# Editing a minibinder against an Aromia moschata HTH psq-type protein

Target sequence: MEPKQKIRKKRKIIANHEARMKISQLCEEYQVPRSTVQHILKTKDKIKDACVKIERLQGNCASRKHIG

Starting binder sequence: SLQRMYDTLEPRANDANFVVRRARRLGARRTLRRAIRLRNALQRFMIRILRLIIFANDDDPDYRRELRRARRDFKKFDRDSLRAARRLMRAVQ

This is the structural model for those sequences.
Amino acid sequence: MEPKQKIRKKRKIIANHEARMKISQLCEEYQVPRSTVQHILKTKDKIKDACVKIERLQGNCASRKHIG
Amino acid sequence: SLQRMYDTLEPRANDANFVVRRARRLGARRTLRRAIRLRNALQRFMIRILRLIIFANDDDPDYRRELRRARRDFKKFDRDSLRAARRLMRAVQ
């Protein structure tokens, strides 16, 4: 699995849990152990913060999209 | 740690950006080009660190390998980028 796909999987697990999906449902849907889901959720703020920082750094030099 | 490495580079990237702004105002074209290059290199390494923070999986040998490589690369990059940043800061005083 490509690193970007693994990161997207972690983000989806976090988002679904915040949308009230239970940990047992996450384990079944993503085929990962409960300990993996619990660790991802434990570190979710760190993951979210890093994602925001990446978007800001990439937006500063790469994404010069014209808006209307 | 990854967070410590990121925190080391972030203010240096801010310094490089300060030099970009000052060199542009002064018309110092060589200094400007070098400051832009340094800022971009710092930002690329910072993104590399942030991706490792997000991906963190101690059970994944690919993650462990990339972490070791990043730590090794950081030792040289930290020294080289600090020296470059100091030289650029002096150039715009």
């Amino acid at each position: 699995m490509e690193p970007k796909q693994k990161i997207r999987k972690k983000r989806k697990i976090i988002a679904n849990h915040e949308a009230r999906m239970k940990i047992s449902q996450l384990c079944e849907e993503y085929q990962v152990p409960r300990s993996t889901v619990q660790h991802i959720l434990k570190t979710k703020d760190k993951i979210k913060d890093a994602c925001v920082k990446i978007e800001r750094l990439q937006g500063n030099c790469a994404s010069r999209k014209h808006i209307g | 740690s990854l967070q410590r490495m990121y925190d080391t580079l972030e203010p240096r990237a801010n310094d490089a950006n300060f030099v970009v702004r000052r060199a542009r105002r002064l018309g110092a074209r060589r200094t400007l080009r070098r400051a832009i290059r340094l800022r971009n290199a710092l930002q690329r390494f910072m993104i590399r660190i942030l991706r490792l923070i997000i991906f963190a999986n101690d059970d994944d040998p690919d993650y462990r390998r990339e972490l070791r490589r990043a730590r090794r690369d950081f030792k040289k990059f930290d020294r080289d980028s600090l020296r470059a940043a100091r030289r650029l800061m002096r150039a715009v005083q």

The target is an HTH psq-type domain-containing protein from Aromia moschata, possibly a single domain of it, and the binder is a 93-residue minibinder. All structures and binding effects here are computed, not measured.

The site is helical, with nonpolar side chains among lysines. On the binder's second helix, L50 rests against target A50, K53 and I54. Binder I54 meets target I7, I47, A50 and C51 and makes a backbone hydrogen bond with target K10.

Toward one end, binder Q43, M46 and I47 gather around target L57, while Y6 from the first helix lies against target K53. Toward the other, binder I53 meets target K46, and binder F55 and D60 engage target K6. Each variant is made from the parent, the best design so far.

## The second helix and its surroundings

Introducing L50E, I53Y and I54L into the binder sharply lowers its predicted affinity. The variant has no reliable pose, so its contacts are unknown. Glutamate would bring a charge against target A50 and I54, a plausible cost, but the three edits cannot be separated.

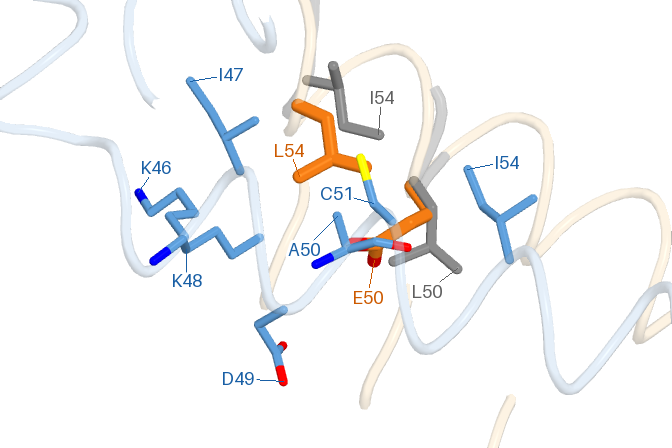
I54L and L50E laid onto the parent's pose, with old side chains gray, new ones orange and target residues, including I47, A50, C51 and I54, blue. These views use one predicted model apiece and draw its polar contacts as dashes; a bond that most other predictions lack is treated as absent in the text.

The predicted effect of L50W on binding, judged against the parent, is a large reduction. Leucine fits against target A50, K53 and I54, whereas the tryptophan variant cannot be placed with confidence. Both residues are hydrophobic, which suggests that the indole is too bulky for this spot.

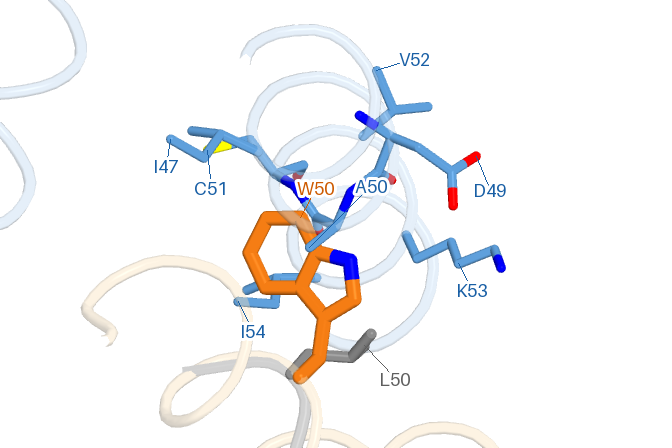
L50W overlaid on the parent's pose beside target A50, K53 and I54.

Bearing N57D, the binder is expected to bind with about the same strength. Neither side chain at this loop position holds a contact with the target, so the new charge apparently finds no lysine to pair with. The edit is not kept.

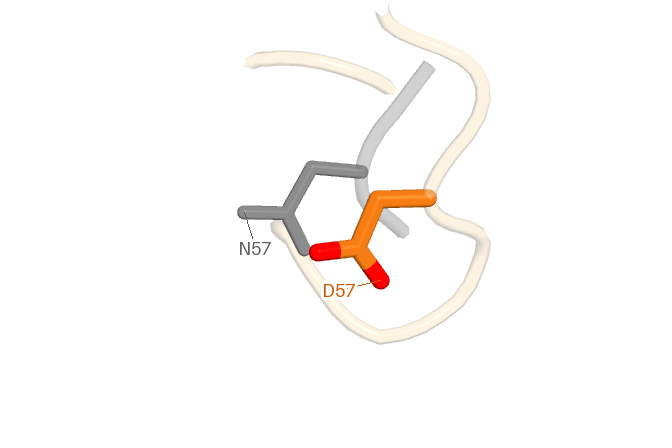
N57D, with no target residue near enough to draw.

Swapping in D78N leaves a binder predicted to be about as good as the parent, which stays. This third-helix position makes no lasting target contact as either acid or amide.

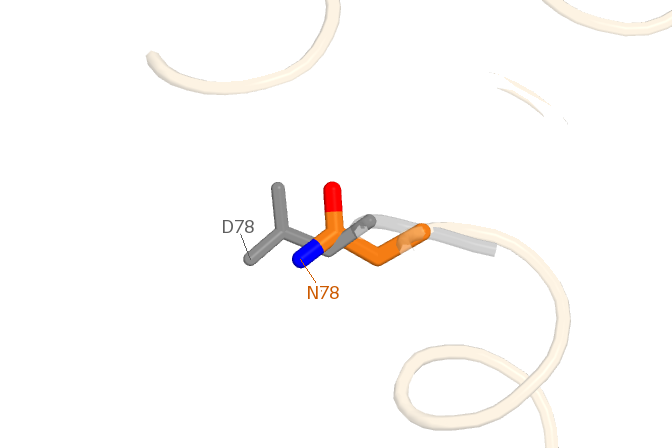
D78N, with no target residue in drawing range.

Predicted affinity for the F55Y variant stays about the same. Tyrosine preserves the packing against target K6 and adds a hydrogen bond to it, plus a backbone hydrogen bond with target K10. These bonds may only replace ones made with water, and the edit is set aside.

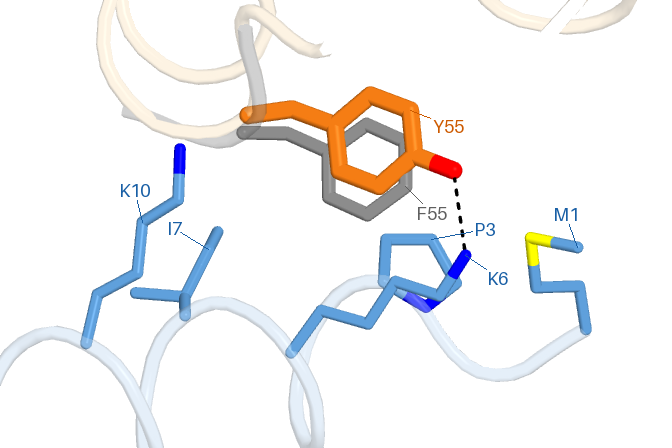
F55Y near target P3, K6, I7 and K10.

Introducing Y6D, I54Y and F55M greatly lowers computed affinity, and no dependable pose remains. The edits remove the aromatic rings lying against target K53 and K6, and put a large phenol where isoleucine meets target I7, I47, A50 and C51. Lost packing and crowding could both contribute.

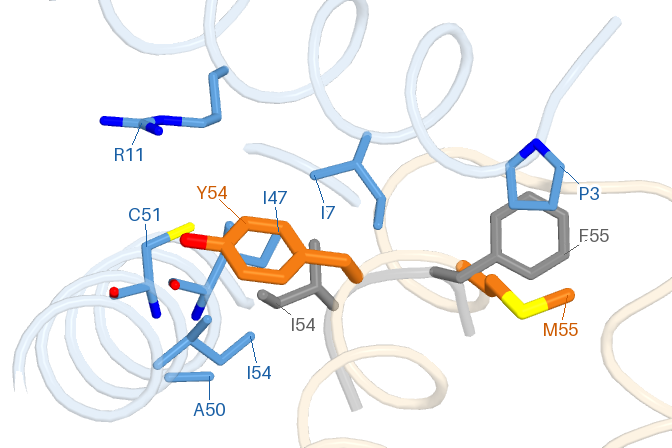
I54Y and F55M laid onto the parent's pose, with target P3, I7, I47, A50 and C51.

The modelled effect of Q43L, I53V and I54V is roughly neutral, so the parent stands. Binder L43 trades target L57 for N60 and C61, and V53 still meets target K46. Binder V54 keeps target I7 and the K10 backbone bond but loses target I47, A50 and C51. Elsewhere, binder I47 exchanges target I54 for Q58, and Y6 leaves target K53. The new contacts may offset the lost ones.

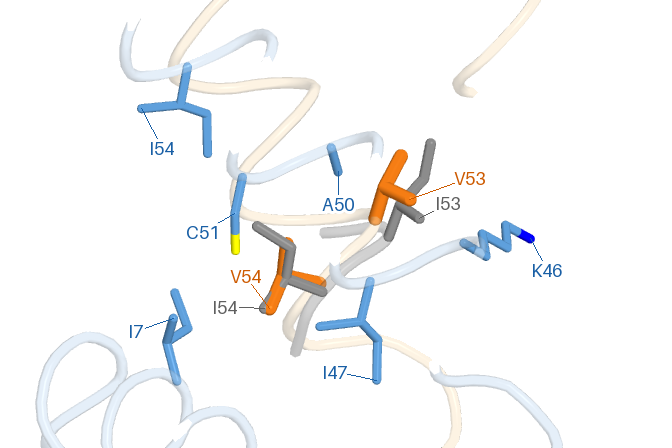
I54V and I53V beside target I7, K46, I47, A50 and C51.

Bearing Q3N, L50V and R51E, the binder is predicted to bind far less strongly, with no trustworthy pose. In the parent, Q3 only grazes target K53, and R51 only grazes target I7, I54 and Q58. Shortening the well-packed L50 is therefore a reasonable suspect, though the charge reversal could also matter.

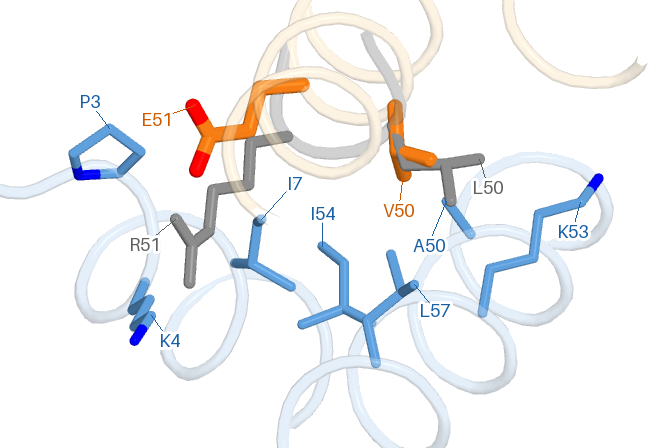
L50V and R51E with target K4, I7, A50, K53 and I54.

## The third helix and the edges of the site

Swapping in A70I makes the binder a stronger one by prediction, and this variant becomes the parent. Neither alanine nor isoleucine at this third-helix position has a steady target contact, so the contacts do not explain the gain. Better packing within the binder is one possibility.

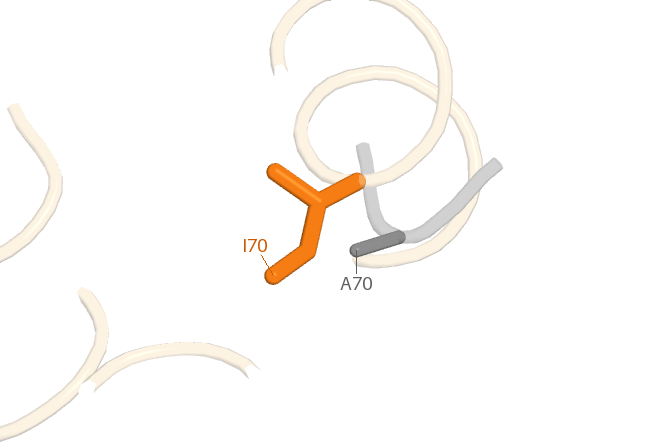
A70I, with no target residue close enough to show.

Predicted affinity for the F55L variant goes up, and the edit carries forward. In the parent, F55 lies against target P3, K6 and I7, and leucine keeps those partners. Binder I53 picks up packing on target K46, while binder R51 comes near the similarly charged target K4. The smaller aliphatic side chain may let the helix seat better.

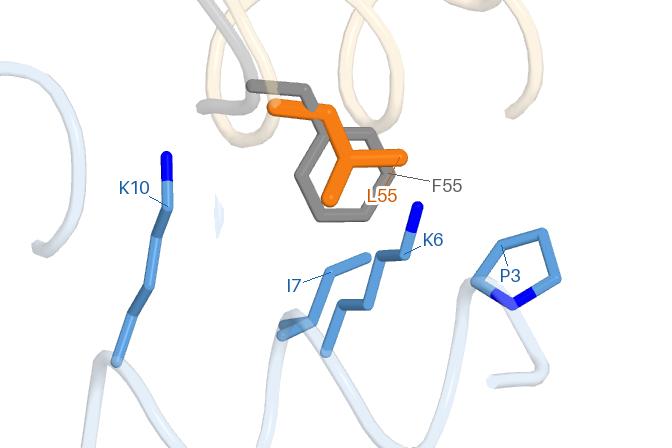
F55L against target P3, K6, I7 and K10.

Introducing Y6F, I47A and D60I lowers predicted affinity by a wide margin. Binder F6 only brushes target K53 and L57, and A47 gives up isoleucine's packing on target I54, L57 and Q58. Binder I60 loses a faint contact with target K6. In the binder's loop, N57 gains packing and a hydrogen bond with target H39, and D58 a salt bridge with target K10. These gains, and R51 leaving target K4, seem too little to repay the lost packing.

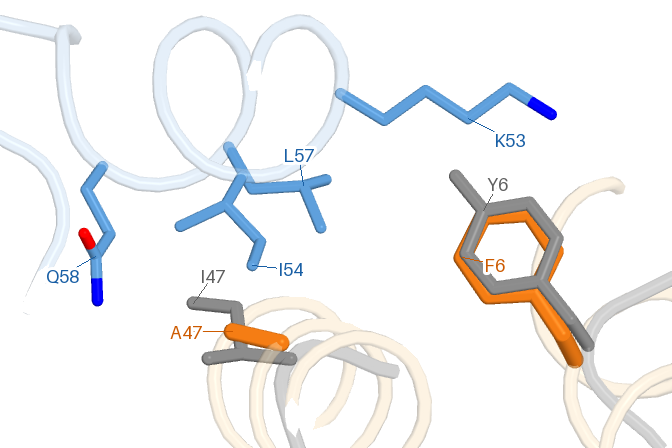
Binder I47A and Y6F near target K53, I54, L57 and Q58.

The computed effect of R51K, judged against the parent, is about neutral, and it is not kept. Lysine still lies on target I7 and no longer sits close to target K4. It remains a positive charge at a lysine-rich site, which may be why little changes.

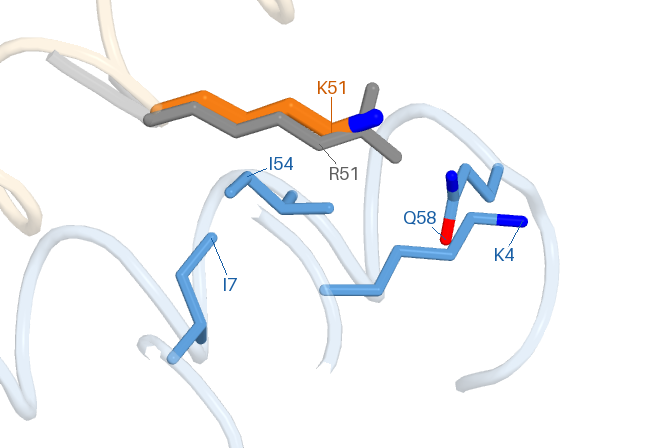
R51K with target K4, I7, I54 and Q58.

Bearing Q43K, the binder has essentially unchanged predicted strength, and Q43 stays. Both side chains rest on target L57, probably through their methylene groups, which would make the polar tip less important.

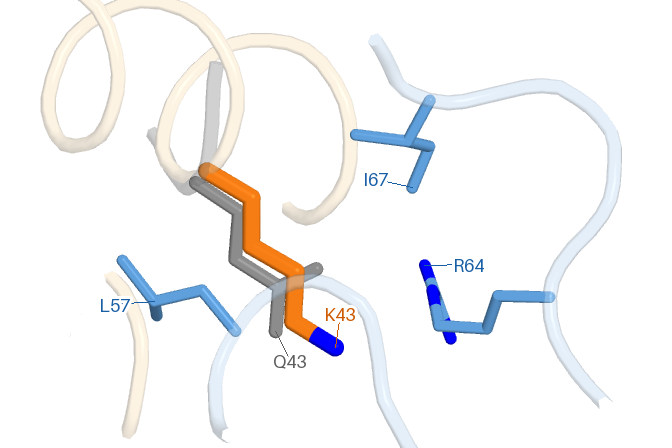
Q43K beside target L57, R64 and I67.

Swapping in L55Q is expected to leave a weaker binder. Leucine's packing on target P3, K6 and I7 gives way to glancing contact with P3 and K10. A new salt bridge between binder D62 and target K6 does not make up the difference, suggesting that this patch prefers a nonpolar partner.

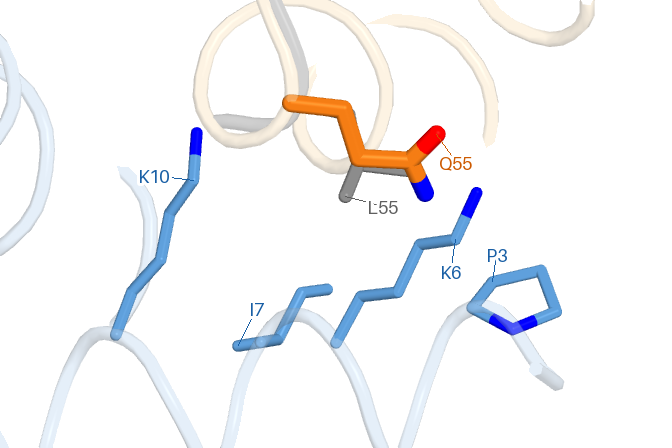
L55Q near target P3, K6, I7 and K10.

Predicted affinity for the variant with R51K, I54A and L55E goes down steeply. Binder K51 leaves target I7 and only skims target I54. Binder A54 retains target I7, I47 and the K10 backbone bond but loses A50 and C51. E55 trades leucine's packing for a salt bridge and backbone hydrogen bond with target K10, and binder I53 loses target K46. Since R51K alone is about neutral, the lost nonpolar surface at binder positions 54 and 55 is the likelier cause.

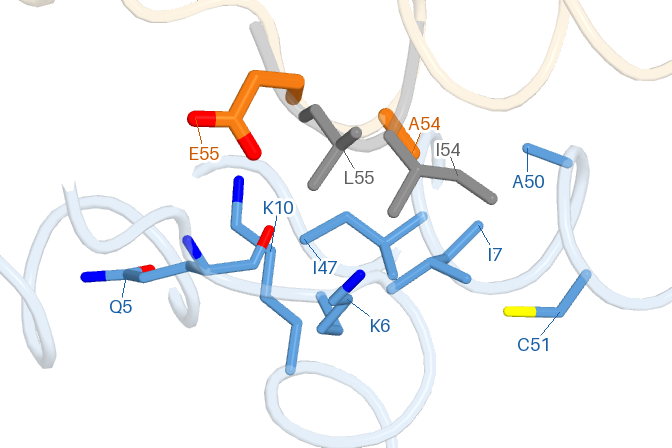
I54A and L55E with target K6, I7, K10, I47, A50 and C51.

## Where the second helix meets the loop

Introducing R51M, A56D and D78N raises predicted affinity, and all three pass into the new parent. M51 covers target P3 and I7 and removes the positive charge beside target K4. Where binder A56 only brushes target K10 and H39, D56 forms a salt bridge with target K46. Binder L55 loses target P3 but gains a backbone hydrogen bond with K10. N78 still has no steady contact and is about neutral alone in the starting design, so the gain probably comes from one or both of the other edits.

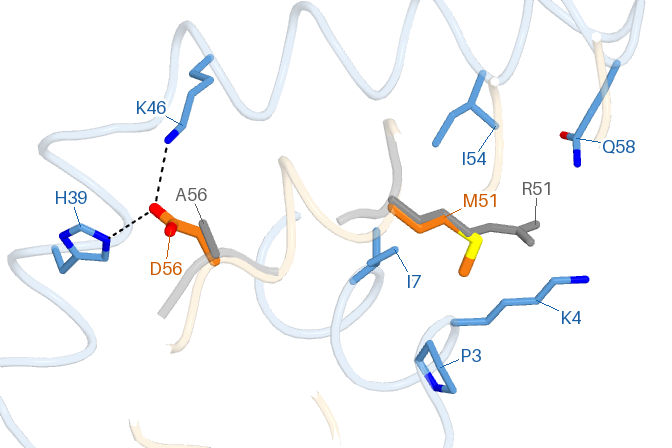
R51M and A56D among target P3, K4, I7, H39 and K46.

The predicted effect of L55F on this parent is a large reduction. Phenylalanine keeps target K6 and I7 and adds P3, but the backbone bond with K10 disappears. Binder I47 loses target Q58 and binder I54 loses target C51, although D56 gains a backbone hydrogen bond with target H39. As the earlier F55L result suggests, the ring may disturb how the rest of the helix sits.

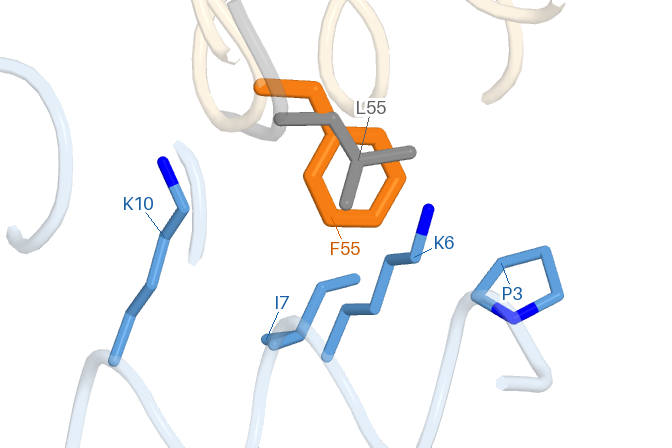
L55F beside target P3, K6, I7 and K10.

Bearing M51A, L55F and D60A, the binder is modelled to bind far less strongly, and its pose shifts. A51 keeps target I7 but not P3, F55 only grazes target K6 and K10, and A60 cannot form the salt bridge with target K6. Binder I54 gains packing on target K10 and loses C51. Because L55F alone is already very costly, the price of either alanine is unknown.

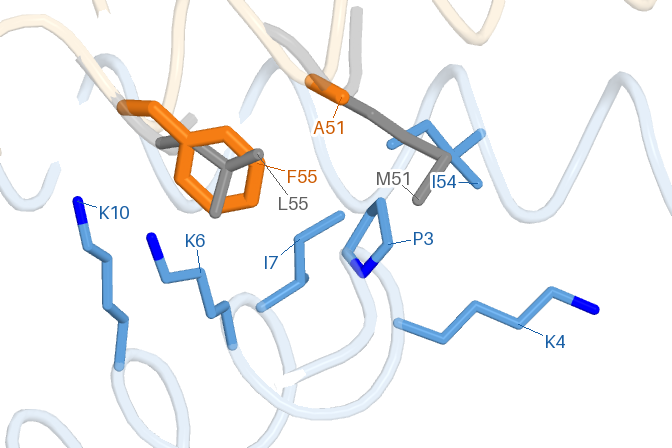
L55F and M51A with target P3, K4, K6, I7 and K10.

Swapping in D56N leaves a binder predicted to be about equally good, so D56 stays. Asparagine gives up the salt bridge with target K46 and makes only slight contact with target H39. That bridge therefore seems dispensable, which points toward R51M as a source of the earlier gain without isolating it.

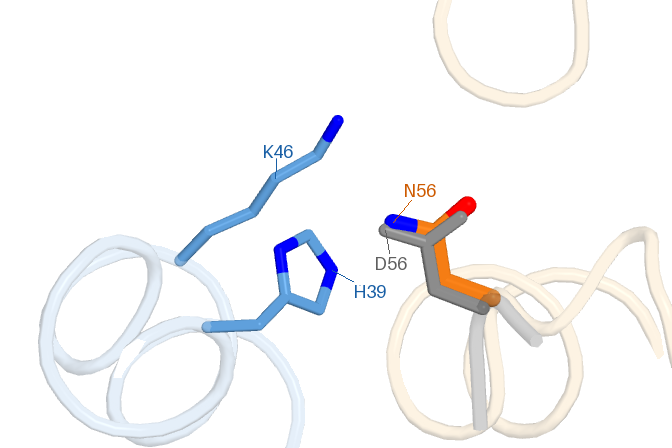
D56N near target H39 and K46.

## The whole interface

The best design carries R51M, F55L, A56D, A70I and D78N. It is predicted to bind far better than the starting design, and its interface is modelled with confidence.

Final binder sequence: SLQRMYDTLEPRANDANFVVRRARRLGARRTLRRAIRLRNALQRFMIRILMLIILDNDDDPDYRRELRRIRRDFKKFNRDSLRAARRLMRAVQ

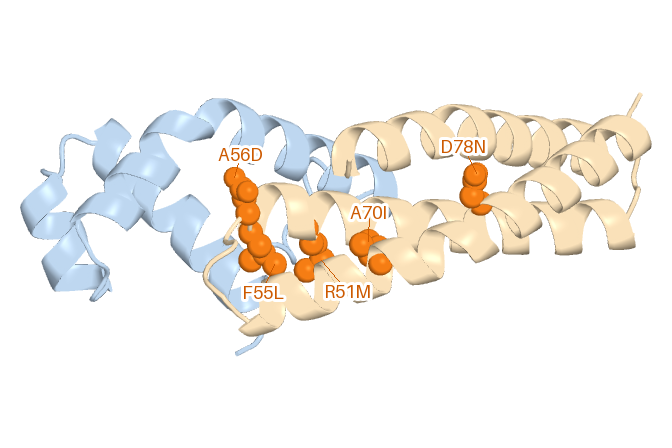
The final complex, with the target pale blue, the binder pale orange and side chains that differ from the start as orange spheres.

The predictions favor a helix of medium-sized nonpolar side chains. At its center, binder L50 fits target A50, K53 and I54, and binder I54 fits target I7, I47, A50 and C51. Tryptophan at binder position 50 is strongly disfavored, and every combination replacing that leucine also fares badly. At binder position 54, only valine appears in a tolerated variant, though all edits there come with others.

Near target P3, K6 and I7, the predictions prefer leucine at binder position 55 over phenylalanine or glutamine. Uncharged methionine at binder position 51 probably suits the surface beside target K4. Binder Y6, M46, I47 and I53 extend the packing, while position 43 accepts glutamine or lysine. Isoleucine at binder position 70 is favored without any steady target contact.

Binder D56 and D60 pair with target K46 and K6, but the first bridge appears optional and the second is never tested alone. The predictions argue against crowding the center, cutting packed side chains back to alanine, or giving up nonpolar packing for a salt bridge.